# Swapping side chains on a nanobody against a bacterial EVE domain

The target is a bacterial EVE domain-containing protein.

Target sequence: MAYWLVKSEPSAWSWQQQVAKGAKGEAWTGVRNFTARQNLVAMKKGDQAFFYHSNEGKEIVGIAEIIREAYPDPTDKTGRFVCVDIKADKPLKTPVTIAAVKADKRLADMALVKYSRLSVQPVTPAEWKMVCKMGGL

Starting nanobody, numbered sequentially along the chain: QLQLVESGGGLVQAGGSLRLSCTASGSFDNMGWFRQGPGKEREFVAYIDIEIGKTYYADSVKGRFTISRDNAKNTLYLQMNSLKSEDTAVYYCAAFRDGRIPPVDVWGKGTRVTVSS

Co-folded model of the target and the binder:
């Protein structure tokens, strides 16, 4: 099992909208960074991802599950980008802000800290465990 | 409005070199080069992720083409060395916005490269 983080502006696609999709989930379209693309290609069904509200939110709010492995992104006309399907698994009891993550030295190498423009990122098992504990899980 | 303008295309002998430029009128996250040869579909050539500092190339151009960017001039370059007749195509600059929203894909009008044998 691998761990990830996916970013979404809440005004475009919120955690609440993701939850509303239920077990059928939603295609995670619109990824246009090649590094993020390679991370999507590496995902396996059953992998877990933090759902991060970017821009105005700046906090991790929930955990999603990968329910369909990478396939051509239907919004992409170039043929180079892919999407996965995710569903909401559970909310964090307490959202974990980017500020709280940056304040913790044990998370200094987390991709969320290092790469502000990377919308799909790996999370190590150690980082996953720490952030889950910060979120009351 | 973001606009992309390519330049630097032309006629070159096989084995020669050419440098393409693409000037952007605004900011963007990710850029690349694509090409379309006669009677062929548009294909990927090269891509750069500026934040991570990583470049990506199609296998057919790896080792011969180099993508780079001058952030101060907001200009993307494609240095093409050891050109082959198969490299003859219209070359397009493209910029992409990454995110979980309808994507914004911007394309230039293209610049023609002809490689003579």
């Amino acid at each position: 099992m691998a761990y990830w983080l996916v970013k979404s502006e809440p005004s475009a696609w919120s955690w609440q909208q993701q939850v509303a999709k239920g077990a059928k989930g939603e295609a995670w379209t619109g990824v246009r960074n090649f590094t993020a693309r390679q991370n999507l290609v590496a995902m396996k069904k059953g992998d877990q991802a933090f759902f991060y509200h970017s821009n105005e939110g700046k906090e991790i709010v929930g955990i999603a599950e990968i329910i369909r492995e990478a396939y051509p992104d239907p919004t992409d006309k170039t043929g180079r980008f892919v999407c996965v399907d995710i569903k909401a698994d559970k909310p964090l009891k307490t959202p974990v802000t980017i500020a709280a993550v940056k304040a913790d030295k044990r998370l200094a190498d987390m991709a969320l800290v290092k790469y502000s423009r990377l919308s799909v990122q790996p999370v190590t098992p150690a980082e996953w465990k720490m952030v889950c504990k910060m979120g009351g899980l | 409005q973001l606009q992309l303008v390519e330049s630097g295309g032309g006629l070159v002998q096989a084995g020669g070199s050419l440098r393409l430029s693409c000037t952007a009128s605004g900011s963007f996250d990710n850029m690349g080069w694509f090409r379309q040869g006669p009677g062929k579909e548009r294909e990927f050539v090269a891509y750069i992720d500026i934040e991570i500092g990583k470049t990506y190339y199609a296998d057919s151009v790896k080792g011969r083409f180099t993508i780079s960017r001058d952030n101060a001039k907001n200009t993307l370059y494609l240095q093409m060395n050891s050109l082959k007749s198969e490299d003859t195509a219209v070359y397009y600059c493209a910029a992409f916005r990454d995110g979980r929203i309808p994507p914004v894909d911007v394309w230039g009008k293209g610049t023609r490269v002809t490689v003579s044998s």

All structures here come from a model, and every effect on binding is predicted from them rather than measured.

## Variant 1

Q: What happens on swapping the binder's aspartate 98 to tryptophan and proline 103 to aspartate? Asp98 hydrogen-bonds to target Arg32, Asn33 and Ser119, while Pro103 rests against target Arg32 and Thr75.

A: The variant ranks far worse than the starting design, which remains the baseline. The model cannot place it reliably, but tryptophan probably fits poorly where a small carboxylate gathers backbone hydrogen bonds.

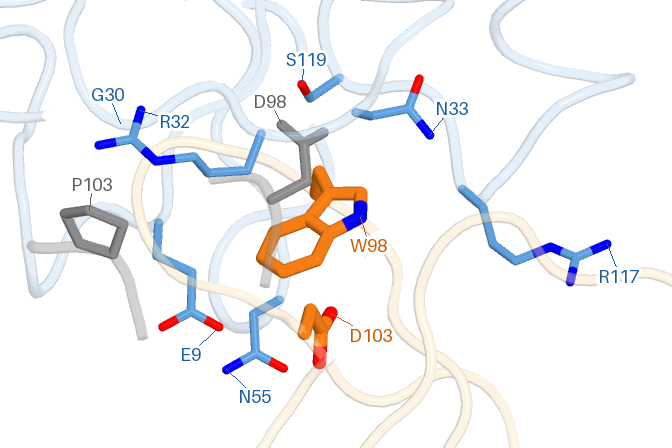
Aspartate 98 to tryptophan and proline 103 to aspartate near target Arg32, Asn33 and Ser119, with old side chains gray, new ones orange and target residues blue. The close-ups each come from a single predicted structure, whose polar contacts are dashed; the text follows the consensus of the predictions, so the two can differ.

## Variant 2

Q: How about arginine 100 to asparagine and aspartate 105 to tyrosine? Arg100 lies against target Trp13 and Trp28 and salt-bridges Glu26; Asp105 pairs with target Arg32.

A: The modelled interaction gets weaker, and its geometry is uncertain. Asparagine may be too small to cover the tryptophans, though either swap could be responsible.

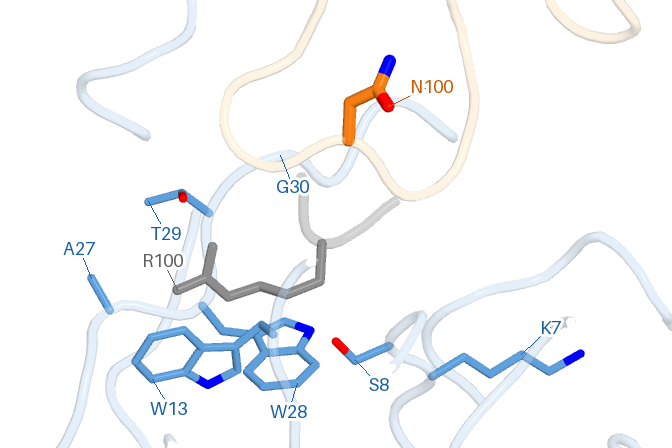
Arginine 100 to asparagine, overlaid on the earlier pose beside target Trp13 and Trp28.

## Variant 3

Q: Pro103 and Asp105 both contact target Arg32. What follows from proline 103 to arginine and aspartate 105 to threonine?

A: This pair is predicted to be harmful. No dependable structure emerges, but extra positive charge near Arg32 could be repulsive, and losing proline may loosen the binder's loop.

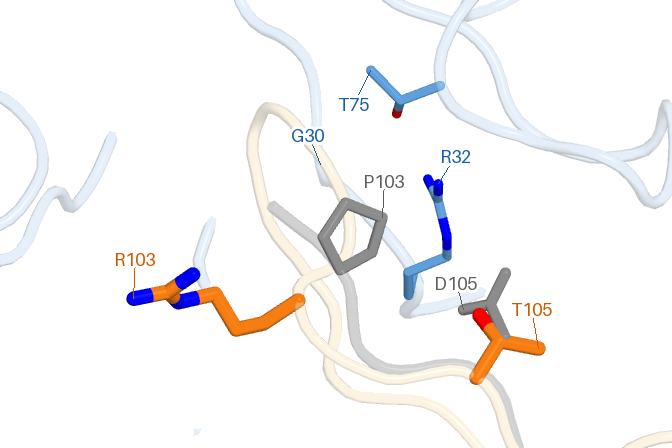
Proline 103 to arginine and aspartate 105 to threonine, overlaid on the earlier pose near target Arg32 and Thr75.

## Variant 4

Q: What about glycine 99 to serine with arginine 100 to histidine? Gly99 shares a backbone hydrogen bond with target Gly30, and Arg100 meets target Trp13, Glu26 and Trp28.

A: The variant ranks better and becomes the baseline. Ser99 keeps the backbone bond. His100 gives up the salt bridge but nestles against Trp13, Glu26 and Trp28 and bonds to the target's Thr29 backbone. A flat ring plausibly suits this aromatic patch, although serine may contribute too.

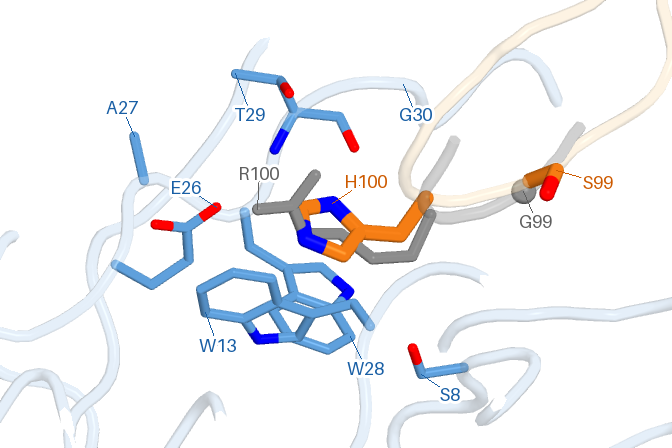
Arginine 100 to histidine and glycine 99 to serine beside target Trp13, Glu26, Trp28 and Gly30.

## Variant 5

Q: Glu51 hydrogen-bonds to target Ser116 and Arg117, and Asp98 to target Arg32, Asn33 and Ser119. How do glutamate 51 to leucine and aspartate 98 to leucine fare?

A: By the model, this variant is far less likely to bind. Its placement is unresolved, but leucine side chains cannot make hydrogen bonds, a likely cost at both sites.

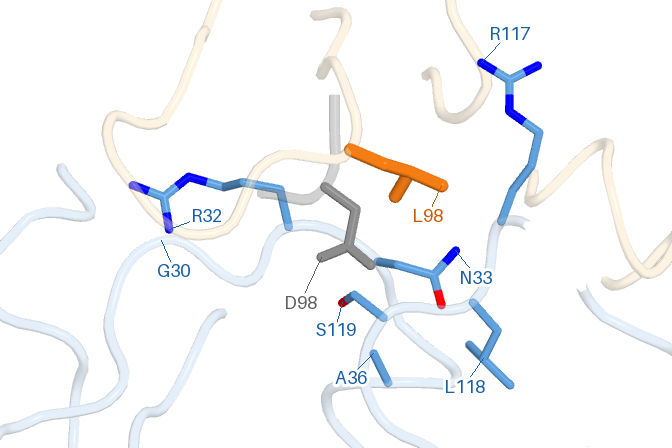
Aspartate 98 to leucine among target Arg32, Asn33 and Ser119.

## Variant 6

Q: What comes of asparagine 30 to histidine, aspartate 98 to serine and serine 99 to aspartate? Asn30 and Asp98 both bond to target Asn33, and Ser99 to target Gly30.

A: The modelled interaction gets much weaker, with no trustworthy arrangement to inspect. Perhaps a carboxylate moved one position along cannot replace Asp98, but the three effects are entangled.

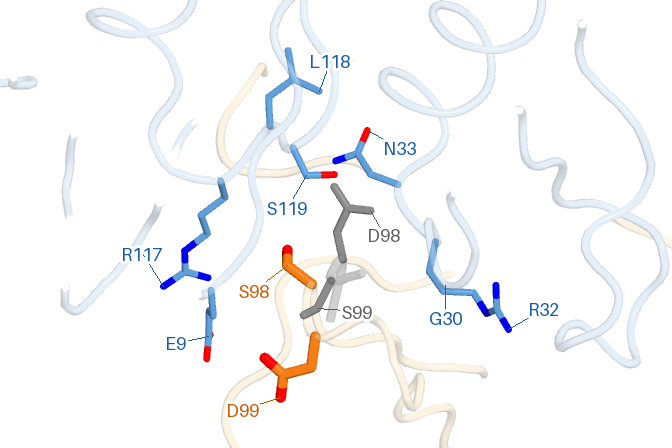
Aspartate 98 to serine and serine 99 to aspartate near target Gly30, Arg32 and Asn33.

## Variant 7

Q: What do glutamate 51 to aspartate, isoleucine 101 to lysine and proline 102 to asparagine do? Glu51 contacts target Tyr115, Ser116 and Arg117. Ile101 only grazes target Ala12, Trp13 and Glu26, and Pro102 has no consistent partner.

A: They are predicted to strengthen binding greatly, and all three enter the baseline. Lys101 lies along Ala12 and Trp13 and forms a salt bridge with Glu26. Asp51 holds the Arg117 backbone, Asn102 brushes Ala12, and Ser99 gains a hydrogen bond to target Glu9. Giving Glu26 a positive partner again is an appealing explanation, though lysine is not tested alone.

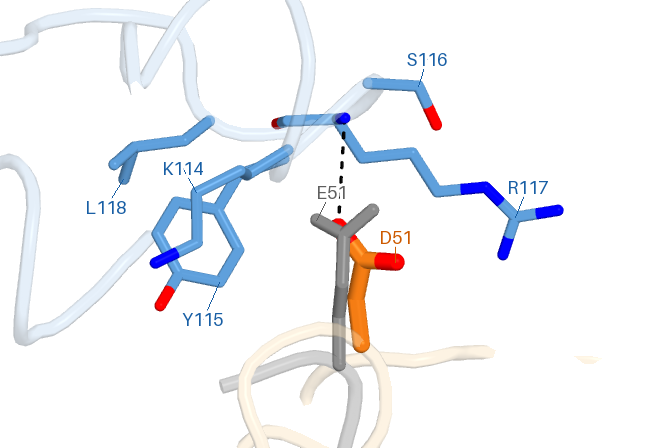
Glutamate 51 to aspartate beside target Tyr115, Ser116 and Arg117.

## Variant 8

Q: Tyr47 bonds to the target backbone at Arg32 and Phe34, while Asp105 pairs with Arg32. What is the effect of tyrosine 47 to arginine and aspartate 105 to proline?

A: The design ranks far worse, and the model settles on no clear orientation. Arginine may be unwelcome near Arg32, or proline may distort the binder's loop.

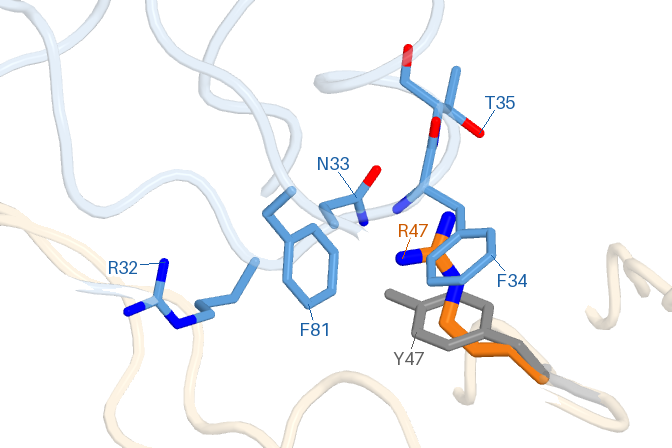
Tyrosine 47 to arginine, overlaid on the earlier pose by target Arg32, Asn33 and Phe34.

## Variant 9

Q: And aspartate 29 to glutamine with asparagine 30 to aspartate? Asp29 salt-bridges target Arg117, and Asn30 hydrogen-bonds to target Asn33.

A: The pair is predicted to be harmless but no improvement, so the baseline stays. Gln29 still touches Arg117 without the charge pairing, and Asp30 keeps the Asn33 bond. That salt bridge appears dispensable here.

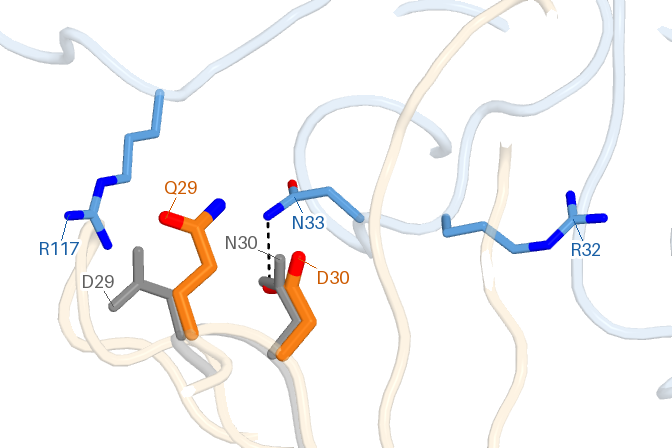
Asparagine 30 to aspartate and aspartate 29 to glutamine with target Arg32, Asn33 and Arg117.

## Variant 10

Q: How does the binder take aspartate 29 to tryptophan, isoleucine 52 to phenylalanine and aspartate 98 to tryptophan? On the target, Asp29 meets Arg117, Ile52 touches Thr35 and Tyr115, and Asp98 bonds to Arg32, Asn33 and Ser119.

A: Predicted binding weakens sharply. New contacts cannot be read reliably, but three bulky rings may crowd the interface while removing Asp98's bonds.

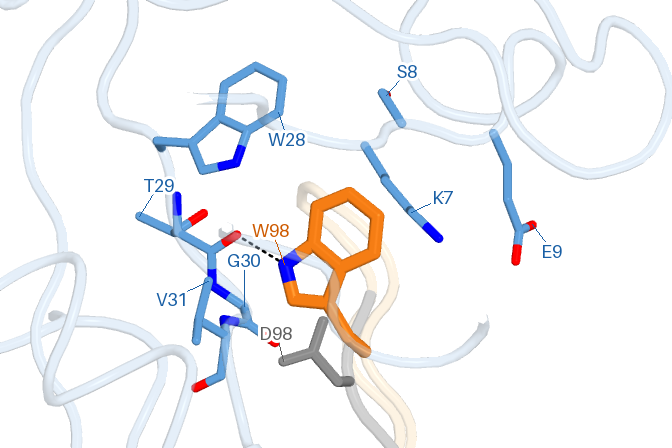
Aspartate 98 to tryptophan with target Trp28, Thr29, Gly30 and Val31.

## Variant 11

Q: Tyr47, Tyr56 and Asp98 all hydrogen-bond along the target's Arg32 to Thr35 stretch. What about tyrosine 47 to isoleucine, tyrosine 56 to valine and aspartate 98 to valine?

A: The trio is predicted to be very harmful and leaves the binding geometry in doubt. Stripping three polar groups probably leaves this stretch short of partners.

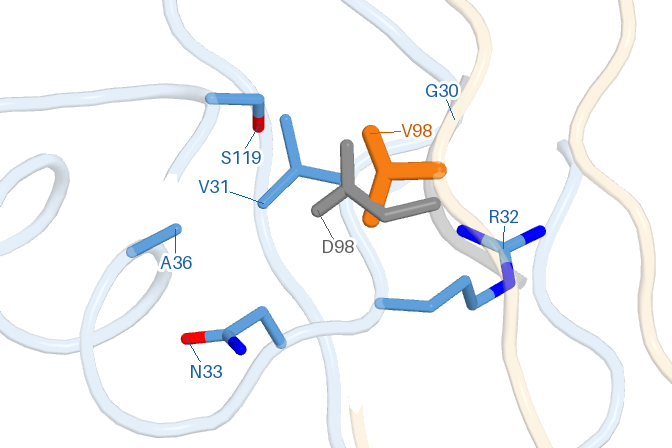
Aspartate 98 to valine near target Arg32, Asn33 and Ser119.

## Variant 12

Q: What results from phenylalanine 96 to isoleucine, lysine 101 to glutamine and proline 103 to isoleucine? On the target, Phe96 contacts Arg32, Thr78 and Phe81, Lys101 pairs with Glu26, and Pro103 touches Gly30 and Arg32.

A: Binding becomes far less likely, by the model, which offers no firm structure. Losing the charge pair and disturbing the packing around Arg32 could both matter.

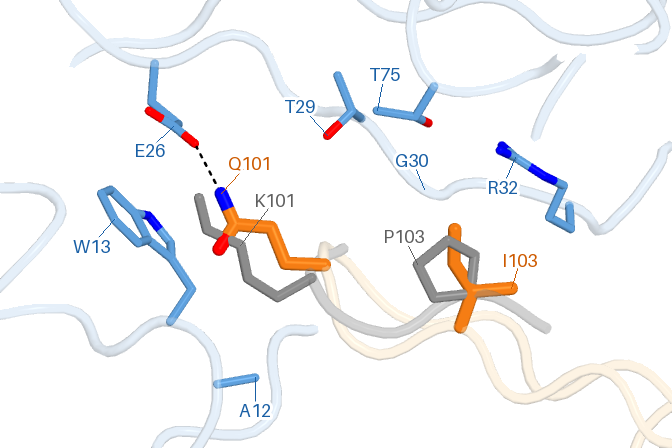
Lysine 101 to glutamine and proline 103 to isoleucine near target Trp13, Glu26 and Arg32.

## Variant 13

Q: Tyr47 contacts target Arg32 through Phe34, and Ile52 leans on target Thr35 and Tyr115. How do tyrosine 47 to isoleucine and isoleucine 52 to valine compare?

A: The variant ranks about level and is not carried forward. Ile47 loses the backbone bonds but still touches target Phe34, and Val52 keeps both neighbors. New hydrogen bonds, including binder Asp49 to target Thr35, may compensate.

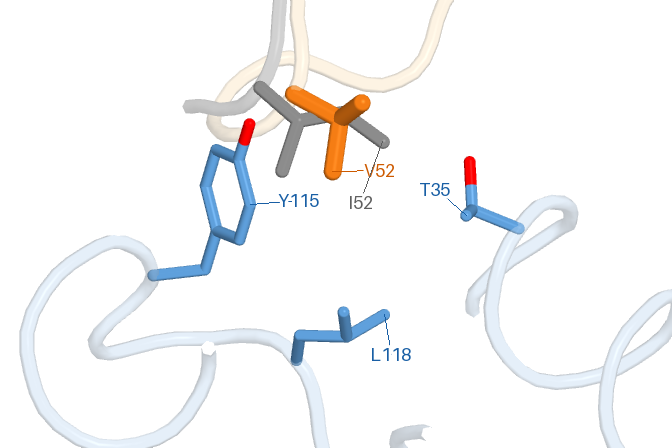
Isoleucine 52 to valine beside target Thr35, Tyr115 and Leu118.

## Variant 14

Q: What happens with lysine 101 to serine and aspartate 105 to glutamate? The old residues salt-bridge target Glu26 and Arg32, respectively.

A: The modelled interaction gets weaker. Glu105 keeps its bridge, whereas Ser101 only bonds to the target's Ala12 backbone, and Ser99 lets go of target Glu9. The loss of lysine's reach and charge seems the likelier cause.

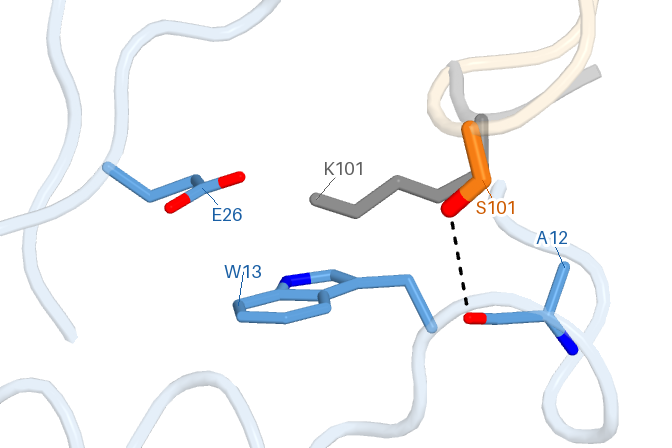
Lysine 101 to serine with target Ala12, Trp13 and Glu26.

## Variant 15

Q: Asn30 bonds to target Asn33, and Ile52 sits against target Thr35 and Tyr115. What do asparagine 30 to arginine and isoleucine 52 to arginine bring?

A: The result ranks far worse. Both arginines abandon those partners for target Phe34, with Arg30 also reaching target Phe81, and binder Tyr47 loses a backbone bond. The long, charged side chains seem to force a different fit.

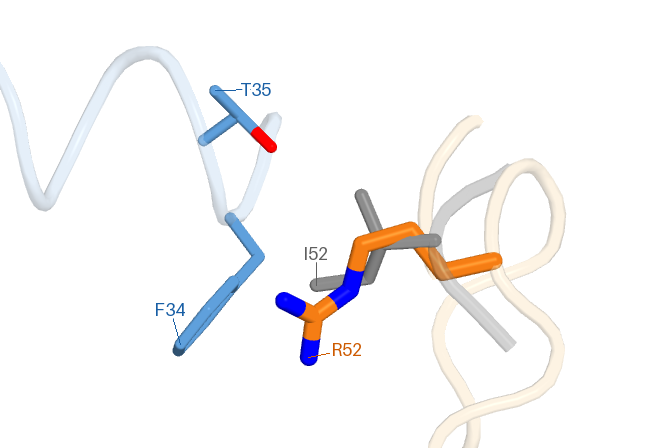
Isoleucine 52 to arginine near target Phe34 and Thr35, with the old binder overlaid on the new pose.

## Variant 16

Q: How about isoleucine 52 to arginine, aspartate 98 to phenylalanine and aspartate 105 to lysine? Ile52 touches target Thr35 and Tyr115, and both aspartates engage target Arg32.

A: These swaps are predicted to weaken binding severely. The complex is too uncertain to interpret, though added positive charge probably suits this arginine-bearing surface poorly, and Asp98 is lost again.

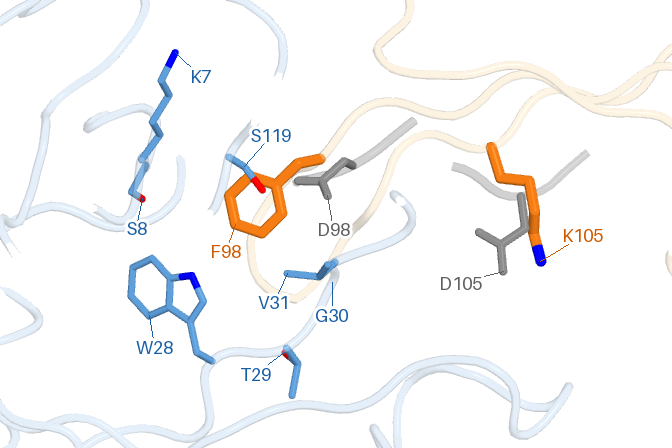
Aspartate 98 to phenylalanine and aspartate 105 to lysine with target Trp28, Gly30, Val31 and Ser119.

## Variant 17

Q: What follows from isoleucine 52 to valine and valine 104 to tyrosine? Ile52 contacts target Thr35 and Tyr115, while Val104 has no lasting contact with the target.

A: The pair is predicted to be helpful and joins the baseline. Val52 adds target Leu118 to its neighbors, Asp49 gains a bond to Thr35, and Asp51 meets Tyr115, although Asp105 loses its bridge to target Arg32. Valine may allow a closer fit, yet variant 13 included it without a gain. Tyr104 finds no steady partner, so the contacts explain this only partly.

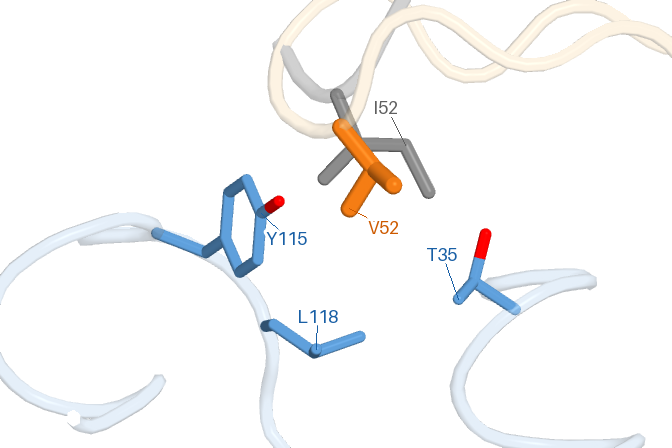
Isoleucine 52 to valine among target Thr35, Tyr115 and Leu118.

## Variant 18

Q: Asp49 hydrogen-bonds to target Asn33 and Thr35, and Ser99 to the target's Gly30 backbone. How do aspartate 49 to lysine and serine 99 to threonine fare?

A: The modelled interaction gets far weaker, with no convincing placement. Lysine cannot accept hydrogen bonds as aspartate does, a likely cause, though threonine's branching could also interfere.

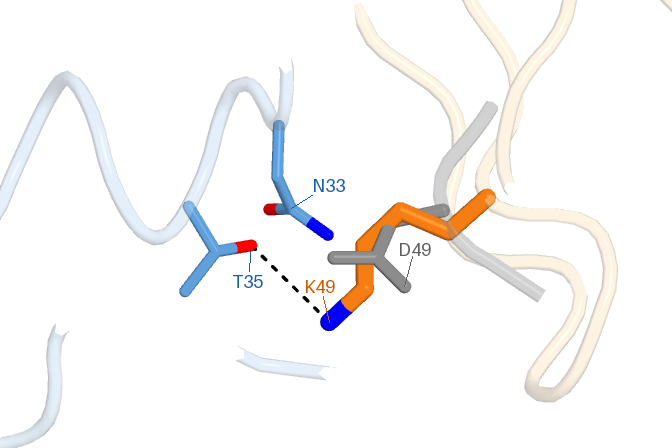
Aspartate 49 to lysine beside target Asn33 and Thr35.

## What this target wants

The best design is variant 17, which also carries the swaps from variants 4 and 7. It ranks far better than the start, and its predicted interface is confident.

Final sequence: QLQLVESGGGLVQAGGSLRLSCTASGSFDNMGWFRQGPGKEREFVAYIDIDVGKTYYADSVKGRFTISRDNAKNTLYLQMNSLKSEDTAVYYCAAFRDSHKNPYDVWGKGTRVTVSS

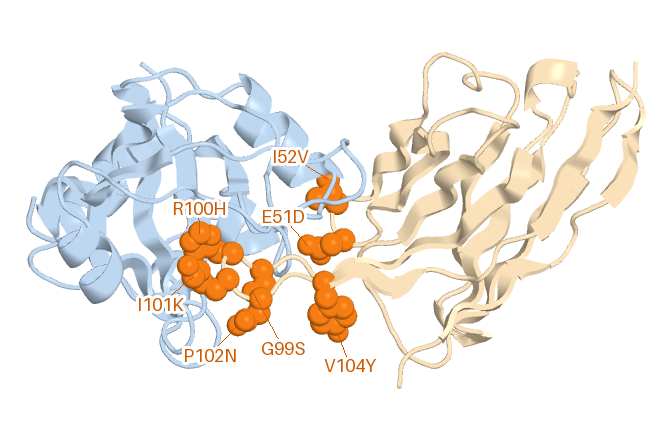
The final complex, with the target pale blue, the binder pale orange and side chains that differ from the start as orange spheres.

The predictions favor small hydrogen-bond acceptors at the center: Asp98 for target Arg32, Asn33 and Ser119, and Asp49 for target Asn33 and Thr35. Every variant replacing either ranks far worse, though always alongside other swaps.

Around target Trp13, Glu26 and Trp28, they favor a compact ring at binder position 100 and a long, positive side chain at 101. Near target Tyr115 and Arg117, they favor an acid at 51 and a modest aliphatic residue at 52. Binder Phe96 and Pro103 against target Arg32, and Tyr56 against target Phe34 and Thr35, also look worth keeping.

Binder positions 29, 30 and 47 tolerate some change, and the Asp105 salt bridge appears optional. The combinations to avoid, by the model, put bulky or greasy residues at 98, remove the charge at 101, or add positive side chains at 30, 47, 49, 52, 103 or 105.